# Reshaping a nanobody against a Chloroflexota histidine kinase

The surface covered by this binder combined helices, a stretch of β-strand and nearby loops, with hydrophobic side chains lying among charged and polar ones. It belonged to a histidine kinase from Chloroflexota, and the sequence used may represent just one domain of that protein.

Target: MIANSPDSQPVNLKRKAVHAKDATILIVEDNPSNFVLMARMLAYMGVQRCEWKTSGWQVVEFADTLPQVYLILMDIRLPYEDGYAALKKLRDHPRLTDTMVVAVTAEASSEQMAKARAAGFDGFIGKPLDPDKFPDQISRLLRGEEVWELGTR

The binder was a nanobody (VHH) of 124 residues, numbered sequentially along the chain rather than by an antibody scheme.

Starting binder: QVQLVESGGGSVQAGGSLRLSCAASGSISSLNAMAWFRQAPGKGREGVAVISGSTSYADAVKGRFTISQDNAKNTLYLQMNSLKPEDTAMYYCAAGPIRFGSENLGIPELYDYWGQGTQVTVSS

Predicted complex (target, then binder):
Amino acid sequence: MIANSPDSQPVNLKRKAVHAKDATILIVEDNPSNFVLMARMLAYMGVQRCEWKTSGWQVVEFADTLPQVYLILMDIRLPYEDGYAALKKLRDHPRLTDTMVVAVTAEASSEQMAKARAAGFDGFIGKPLDPDKFPDQISRLLRGEEVWELGTR
Amino acid sequence: QVQLVESGGGSVQAGGSLRLSCAASGSISSLNAMAWFRQAPGKGREGVAVISGSTSYADAVKGRFTISQDNAKNTLYLQMNSLKPEDTAMYYCAAGPIRFGSENLGIPELYDYWGQGTQVTVSS
């Protein structure tokens, strides 16, 4: 059985794959209920290292104190400093510039998704999070794939 | 499946000390965080101390309480010194599969396993 061909690989991998048990994931989210929902779904998938920041304030400094952060799930609308400002600082940081950063936002429109892509996010997931889709979305991110989805509404 | 059993509670006068223990058994290799919570009558359950690589404490107990563990005995400890009447509560051991930073101390919903609790009563 022939498994694959180099010419038939359509996926543009942004990062190398990582096992869920080895990933450090940072969630930047000011709503505790939204954080708990994401963290519980990540735990179900086998994620063992999850961090929480309740605002964009000093996200870069906080992320820099952690073992290499693989993925940041970031609400664009944060108190004190929005996700776009935080992204700019991450991309300027020598250790964090290549960290995968995915916008997670209730402002899920085609215009907002295009803006996030132009700003340099590696993905976009609309709120409310769909428990039937979120595990697959995270699985793709952990394989190094980008995810760009507005949600079902 | 994980089982957590607390012990070491009791009555003590203000200024005294107690040491709580939490024996863990079962599938404990999957645990990445352990914590002590407490609940006074009529109040919500609040985080006291967490160990998950490093240690974190609620402000009300910093400098007085020390969390530690003995991996050989699979036991979590809470050394409680300089006890105050405000420390009176049911104390619970909790454990979960995700390592959370210190900002997650007070979120009980992140812990999958809980003991039955041990009462600490501090009289003036």

All structures and outcomes here were computed, and none has been tested experimentally. Each candidate carried one swap made on the running best and was compared with it. At first this was the starting binder, which could not be placed reliably on the target.

## 1. F100→M

Predicted binding remained comparable after F100→M in the binder's CDR3 loop. A flexible hydrophobic chain replaced an aromatic ring, but neither version settled into a trustworthy position. The swap was not kept.

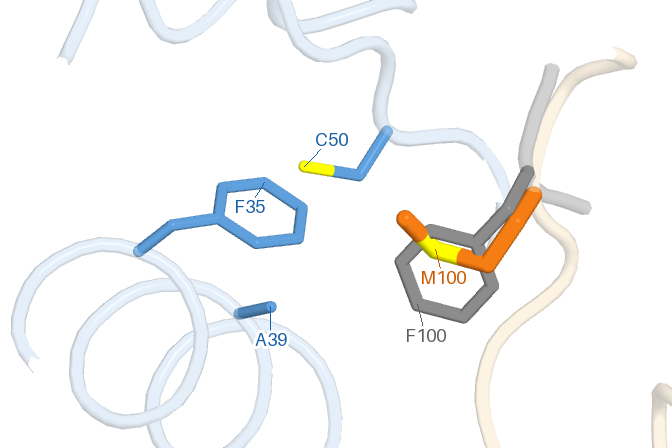
F100→M near target F35, A39 and C50, with the old side chain in gray, the new one in orange and target residues in blue. Only one of the repeated predictions is pictured each time, with dashes for its possible hydrogen bonds; a bond that most other predictions lack is treated as absent in the text.

## 2. L110→Y

Relative to the running best, L110→Y in CDR3 weakened the modelled association. Tyrosine added bulk and a hydroxyl, but with the placement still uncertain, no contact could be blamed. L110 stayed.

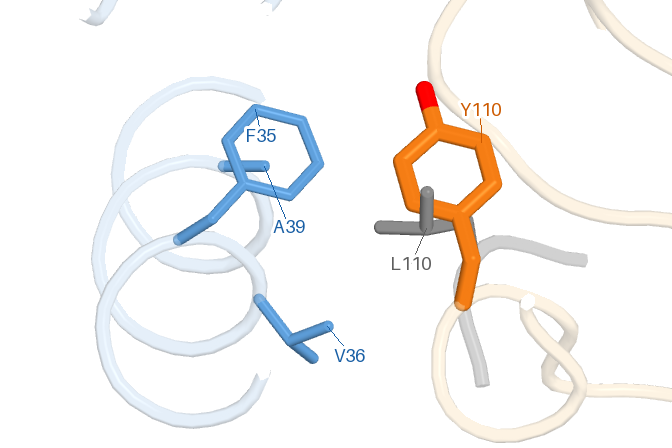
L110→Y with target F35, V36 and A39.

## 3. P97→Q

There was reason to expect weaker binding from P97→Q. Proline restricts the backbone, so removing it may have loosened CDR3, though there was no dependable complex to check this against. P97 was retained.

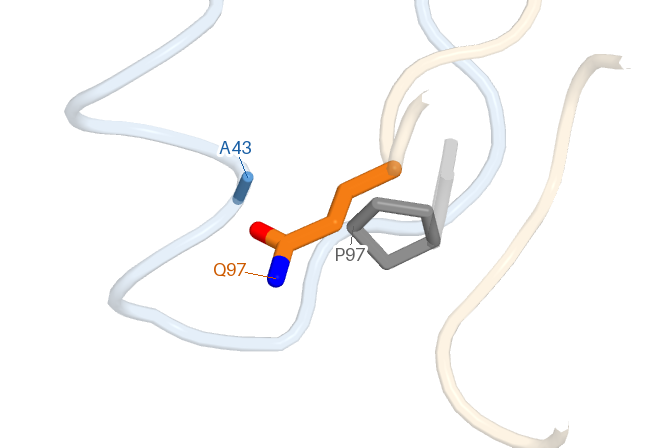
P97→Q beside target A43.

## 4. E109→W

Introducing E109→W decreased the predicted affinity. This CDR3 swap traded a negative charge for a large aromatic ring and left the binding geometry unresolved, so the cause was unclear. It was dropped.

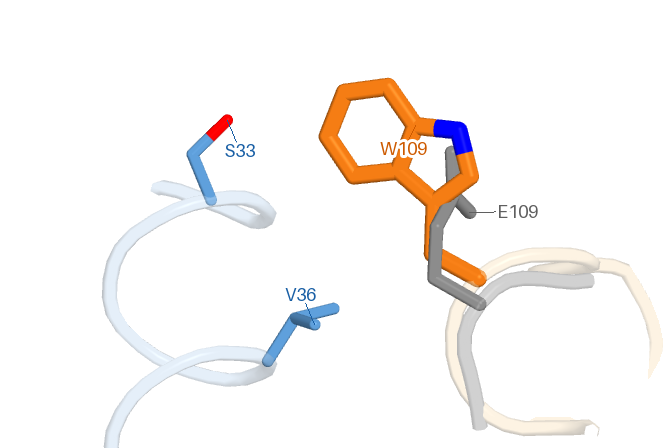
E109→W with target S33 and V36.

## 5. R99→T

Computed binding stayed about the same after R99→T in CDR3. Threonine is short, uncharged and comfortable in β-strands, yet the binder still found no definite position. R99 remained.

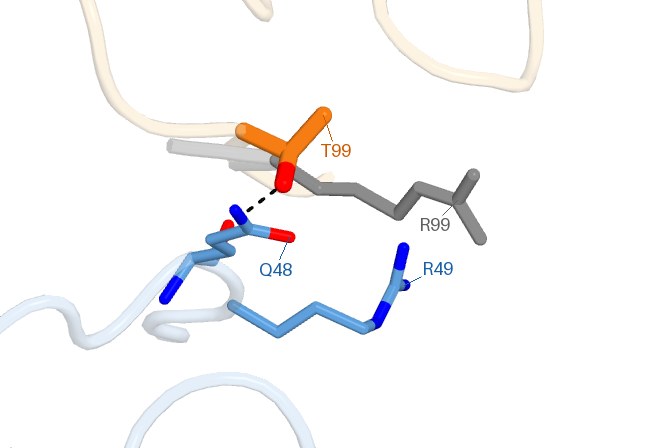
R99→T near target Q48 and R49.

## 6. R99→V

R99→V did not appreciably alter the predicted association and was not kept. Valine resembles threonine in shape but lacks its hydroxyl. With both compared against a poorly placed binder, these ties said little about what position 99 would need in a defined interface.

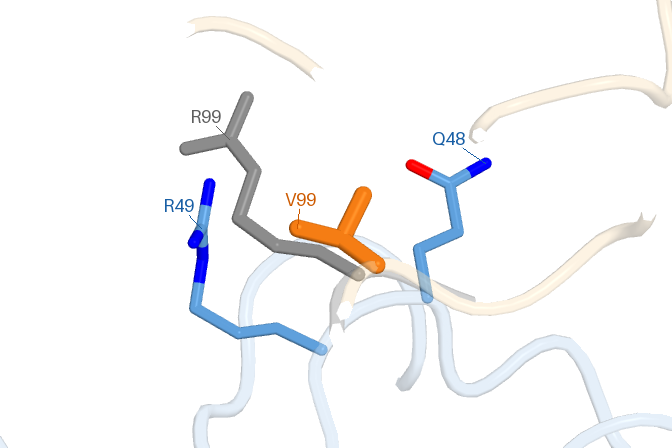
R99→V near target Q48 and R49.

## 7. L110→D

L110→D was expected to make binding weaker, and it was discarded. A small acid had now fared worse than leucine, as had a large aromatic. That hinted at a preference for a medium-sized aliphatic side chain, although no reliable contacts were available to explain it.

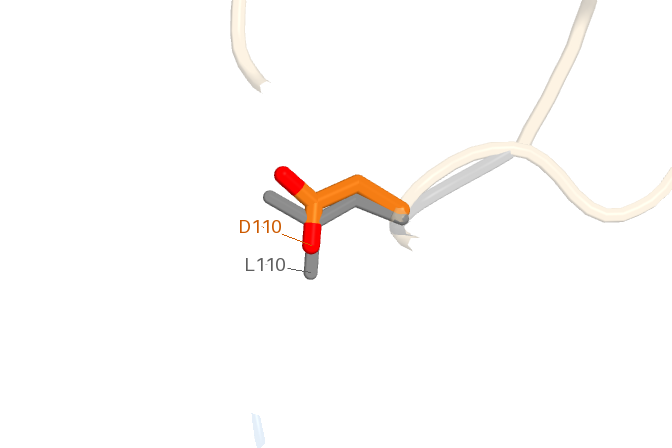
L110→D, with the old binder laid onto the new pose and no target residue close enough to draw.

## 8. I98→L

Introducing I98→L into CDR3 increased the predicted affinity. The binder now took up a well-defined position, with L98 nestled against target A39 and A43 on a helix, Q48 in a loop and C50 on the strand.

Leucine and isoleucine have the same atoms, but leucine branches one carbon farther from the backbone. That shape probably suited the hollow left by the small target side chains. This candidate became the running best.

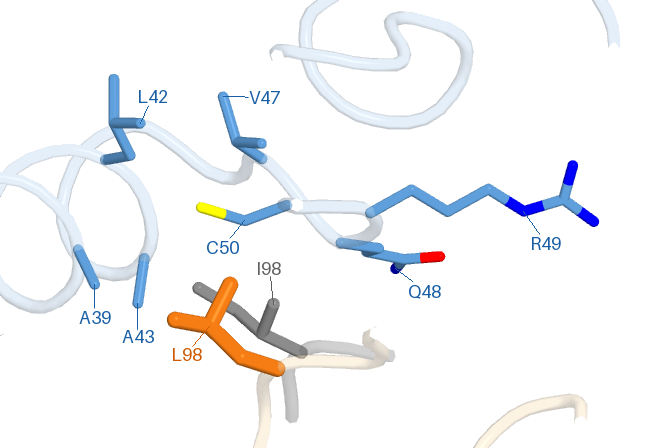
I98→L among target A39, L42, A43, V47, Q48, R49 and C50.

## 9. R99→P

Predicted binding deteriorated sharply after R99→P. In the running best, the backbone of binder R99 had hydrogen-bonded to the backbones of target Q48 and C50, much as neighboring β-strands pair. Its side chain rested against target R49, despite their shared positive charge.

Proline removed that possible repulsion, but it has no backbone NH to donate and fits poorly within a paired strand. This likely explained why the binder could no longer be placed reliably. R99 stayed.

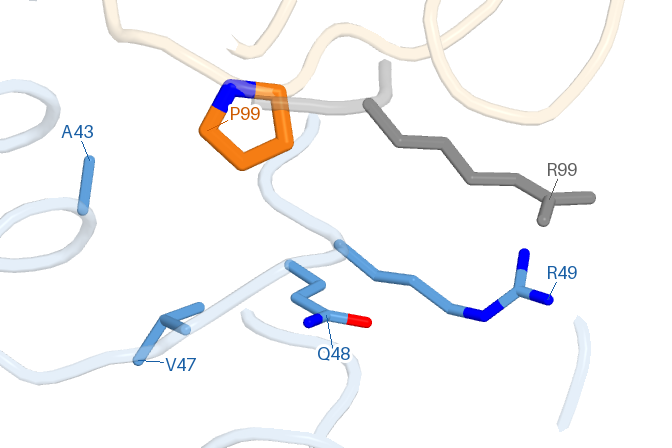
R99→P with target A43, V47, Q48 and R49.

## 10. G101→H

Relative to the running best, G101→H in CDR3 strengthened the modelled association. Glycine had offered only a hydrogen bond from its backbone to target E51. Histidine preserved this, bonded to E51 through its side chain as well, and lay against target E51, L66 and P67.

An imidazole ring can both donate a hydrogen bond and cover nonpolar surface, which plausibly suited an acid with hydrophobic neighbors. H101 joined L98 in the running best.

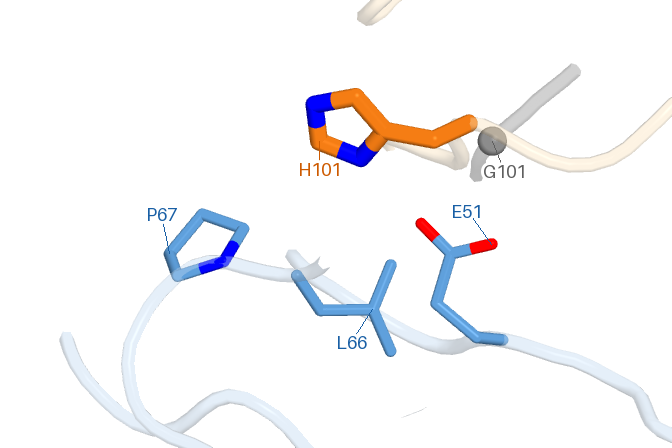
G101→H with target E51, L66 and P67.

## 11. F100→M

On this background, there was reason to expect much stronger binding from F100→M. Phenylalanine had only grazed target C50 and E51, whereas methionine fitted against target F35 and E51. Elsewhere, binder E109 gained contact with target V36.

The flexible chain probably followed the surface better than a rigid ring could, and M100 was carried forward. The same swap had made little difference in candidate 1, so its value appeared to depend on L98, H101 or both. A neutral swap can deserve another try once its neighbors change.

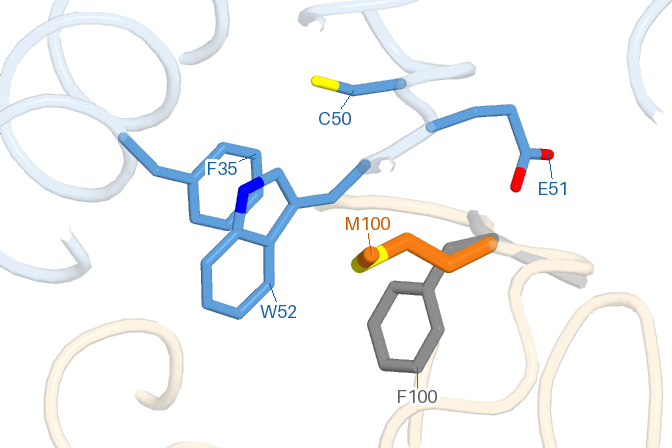
F100→M with target F35, C50, E51 and W52.

## 12. N32→R

Introducing N32→R into CDR1 decreased the predicted affinity. Asparagine had just brushed target Q48, while arginine leaned against it and formed a hydrogen bond. Binder M100 also picked up contact with target C50.

These gains did not explain the result, a reminder that additional contacts need not make a better design. N32 was retained.

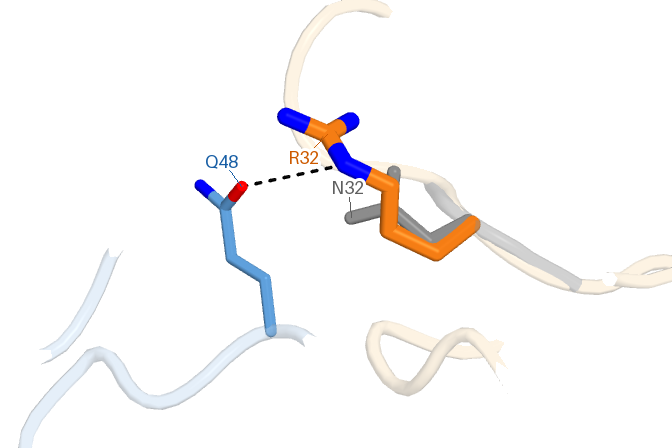
N32→R beside target Q48.

## 13. R99→P

Computed binding deteriorated steeply when R99→P was applied to the running best that now included M100 and H101. Arginine had again paired its backbone with target Q48 and C50, and with proline the complex again became uncertain. The neighboring gains apparently could not compensate for disrupting that pairing, and the swap was rejected.

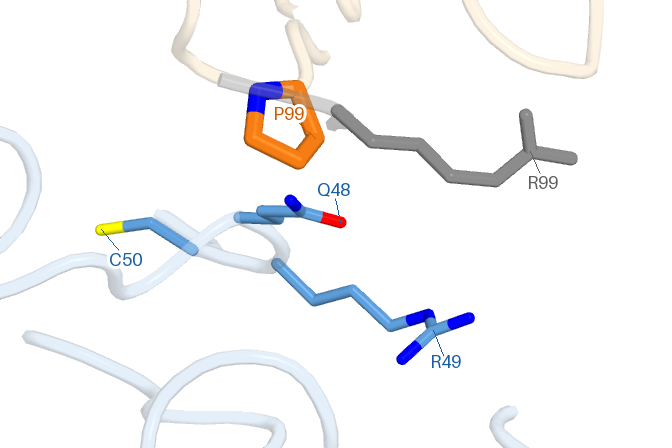
R99→P with target Q48, R49 and C50, the variant laid onto the earlier design's pose.

## 14. R99→Y

R99→Y greatly weakened the predicted association relative to the running best. Tyrosine kept the backbone bond to target Q48 and settled against Q48 and R49, but the backbone bond to C50 disappeared. Binder M100 also lost its contact with target E51, and binder S102 its side-chain hydrogen bond to that residue.

An available backbone NH was therefore not enough. The bulky ring may have shifted the loop and pulled the following residues out of place. R99 stayed.

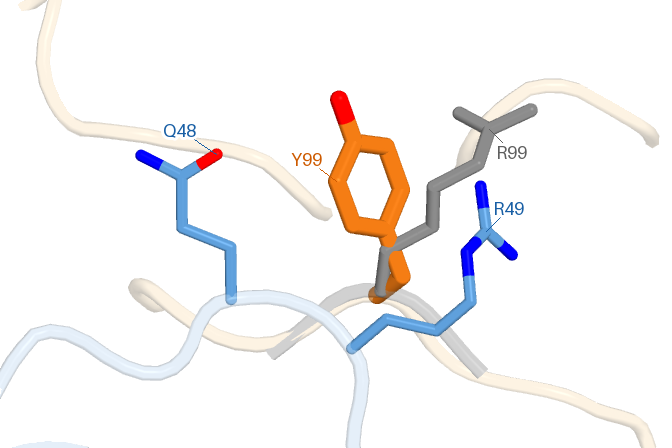
R99→Y with target Q48 and R49.

## 15. H101→G

The reversal H101→G was expected to make binding much weaker. The backbone bond to target E51 survived, but the ring's hydrogen bond and its contacts with E51 and L66 were gone. Binder M100 lost touch with E51 too, and binder S102 no longer hydrogen-bonded to it.

New contacts of binder N32 with target Q48 and binder L110 with target V36 did not make up the difference. Histidine seemed to hold its neighbors in place as well as contributing directly, and it was kept.

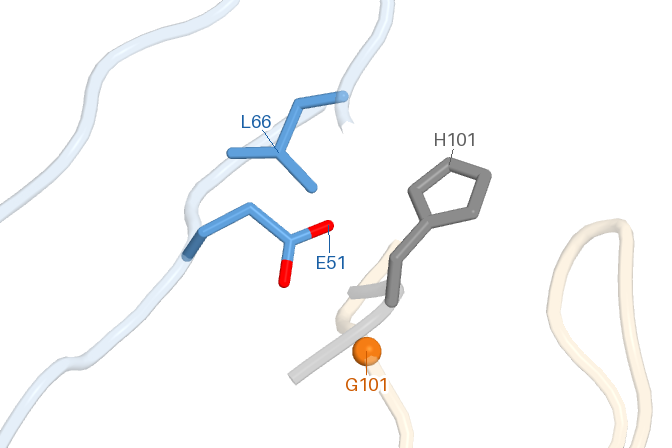
H101→G with target E51 and L66.

## 16. S102→V

Introducing S102→V into CDR3 decreased the predicted affinity. Serine had hydrogen-bonded to target E51 through both backbone and hydroxyl, and its hydroxyl also reached the backbone of target W52. Valine gave up these bonds for contact with target F62. That nonpolar contact was probably too little to replace the polar network, so S102 remained.

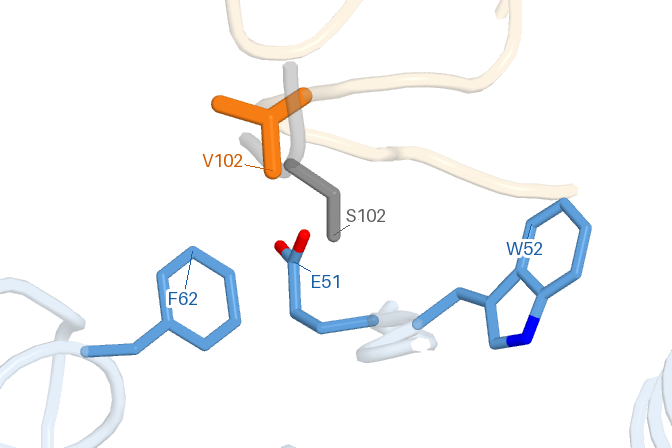
S102→V with target E51, W52 and F62.

## The resulting design

The best design overall was candidate 11, carrying I98→L, F100→M and G101→H. It was predicted to bind far better than the starting nanobody, with a confidently modelled interface.

Final binder: QVQLVESGGGSVQAGGSLRLSCAASGSISSLNAMAWFRQAPGKGREGVAVISGSTSYADAVKGRFTISQDNAKNTLYLQMNSLKPEDTAMYYCAAGPLRMHSENLGIPELYDYWGQGTQVTVSS

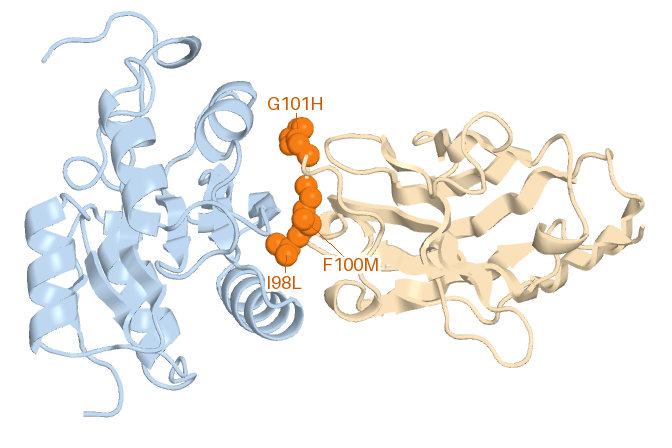
The whole final complex, with the target in pale blue, the binder in pale orange and side chains that differ from the start as orange spheres.

## What the predictions favored

The core of the interface was binder positions 98 to 102 of CDR3, running along the target's strand. The predictions favored leucine at 98 for the hollow by target A39, A43 and C50, and an arginine at 99 whose backbone paired with target Q48 and C50. They favored flexible methionine at 100 against target F35, histidine at 101 between target E51 and L66, and small, polar serine at 102 bonding to target E51 and W52.

Around this core, binder P97 met target A43, binder N104 and I107 covered target W52, and binder L110 rested against target F35. Binder E109 touched target V36 and bonded through its backbone to target R40, which also formed a salt bridge with binder D112. Of these supporting positions, 104, 107 and 112 were never varied.

The predictions argued against proline or tyrosine at 99, glycine at 101, valine at 102 and arginine at 32. Glutamine at 97, tryptophan at 109 and tyrosine or aspartate at 110 also fared worse, though only before the binder had a defined position. Overall, they favored well-fitting hydrophobic side chains alongside intact backbone pairing and preserved hydrogen bonds to target E51.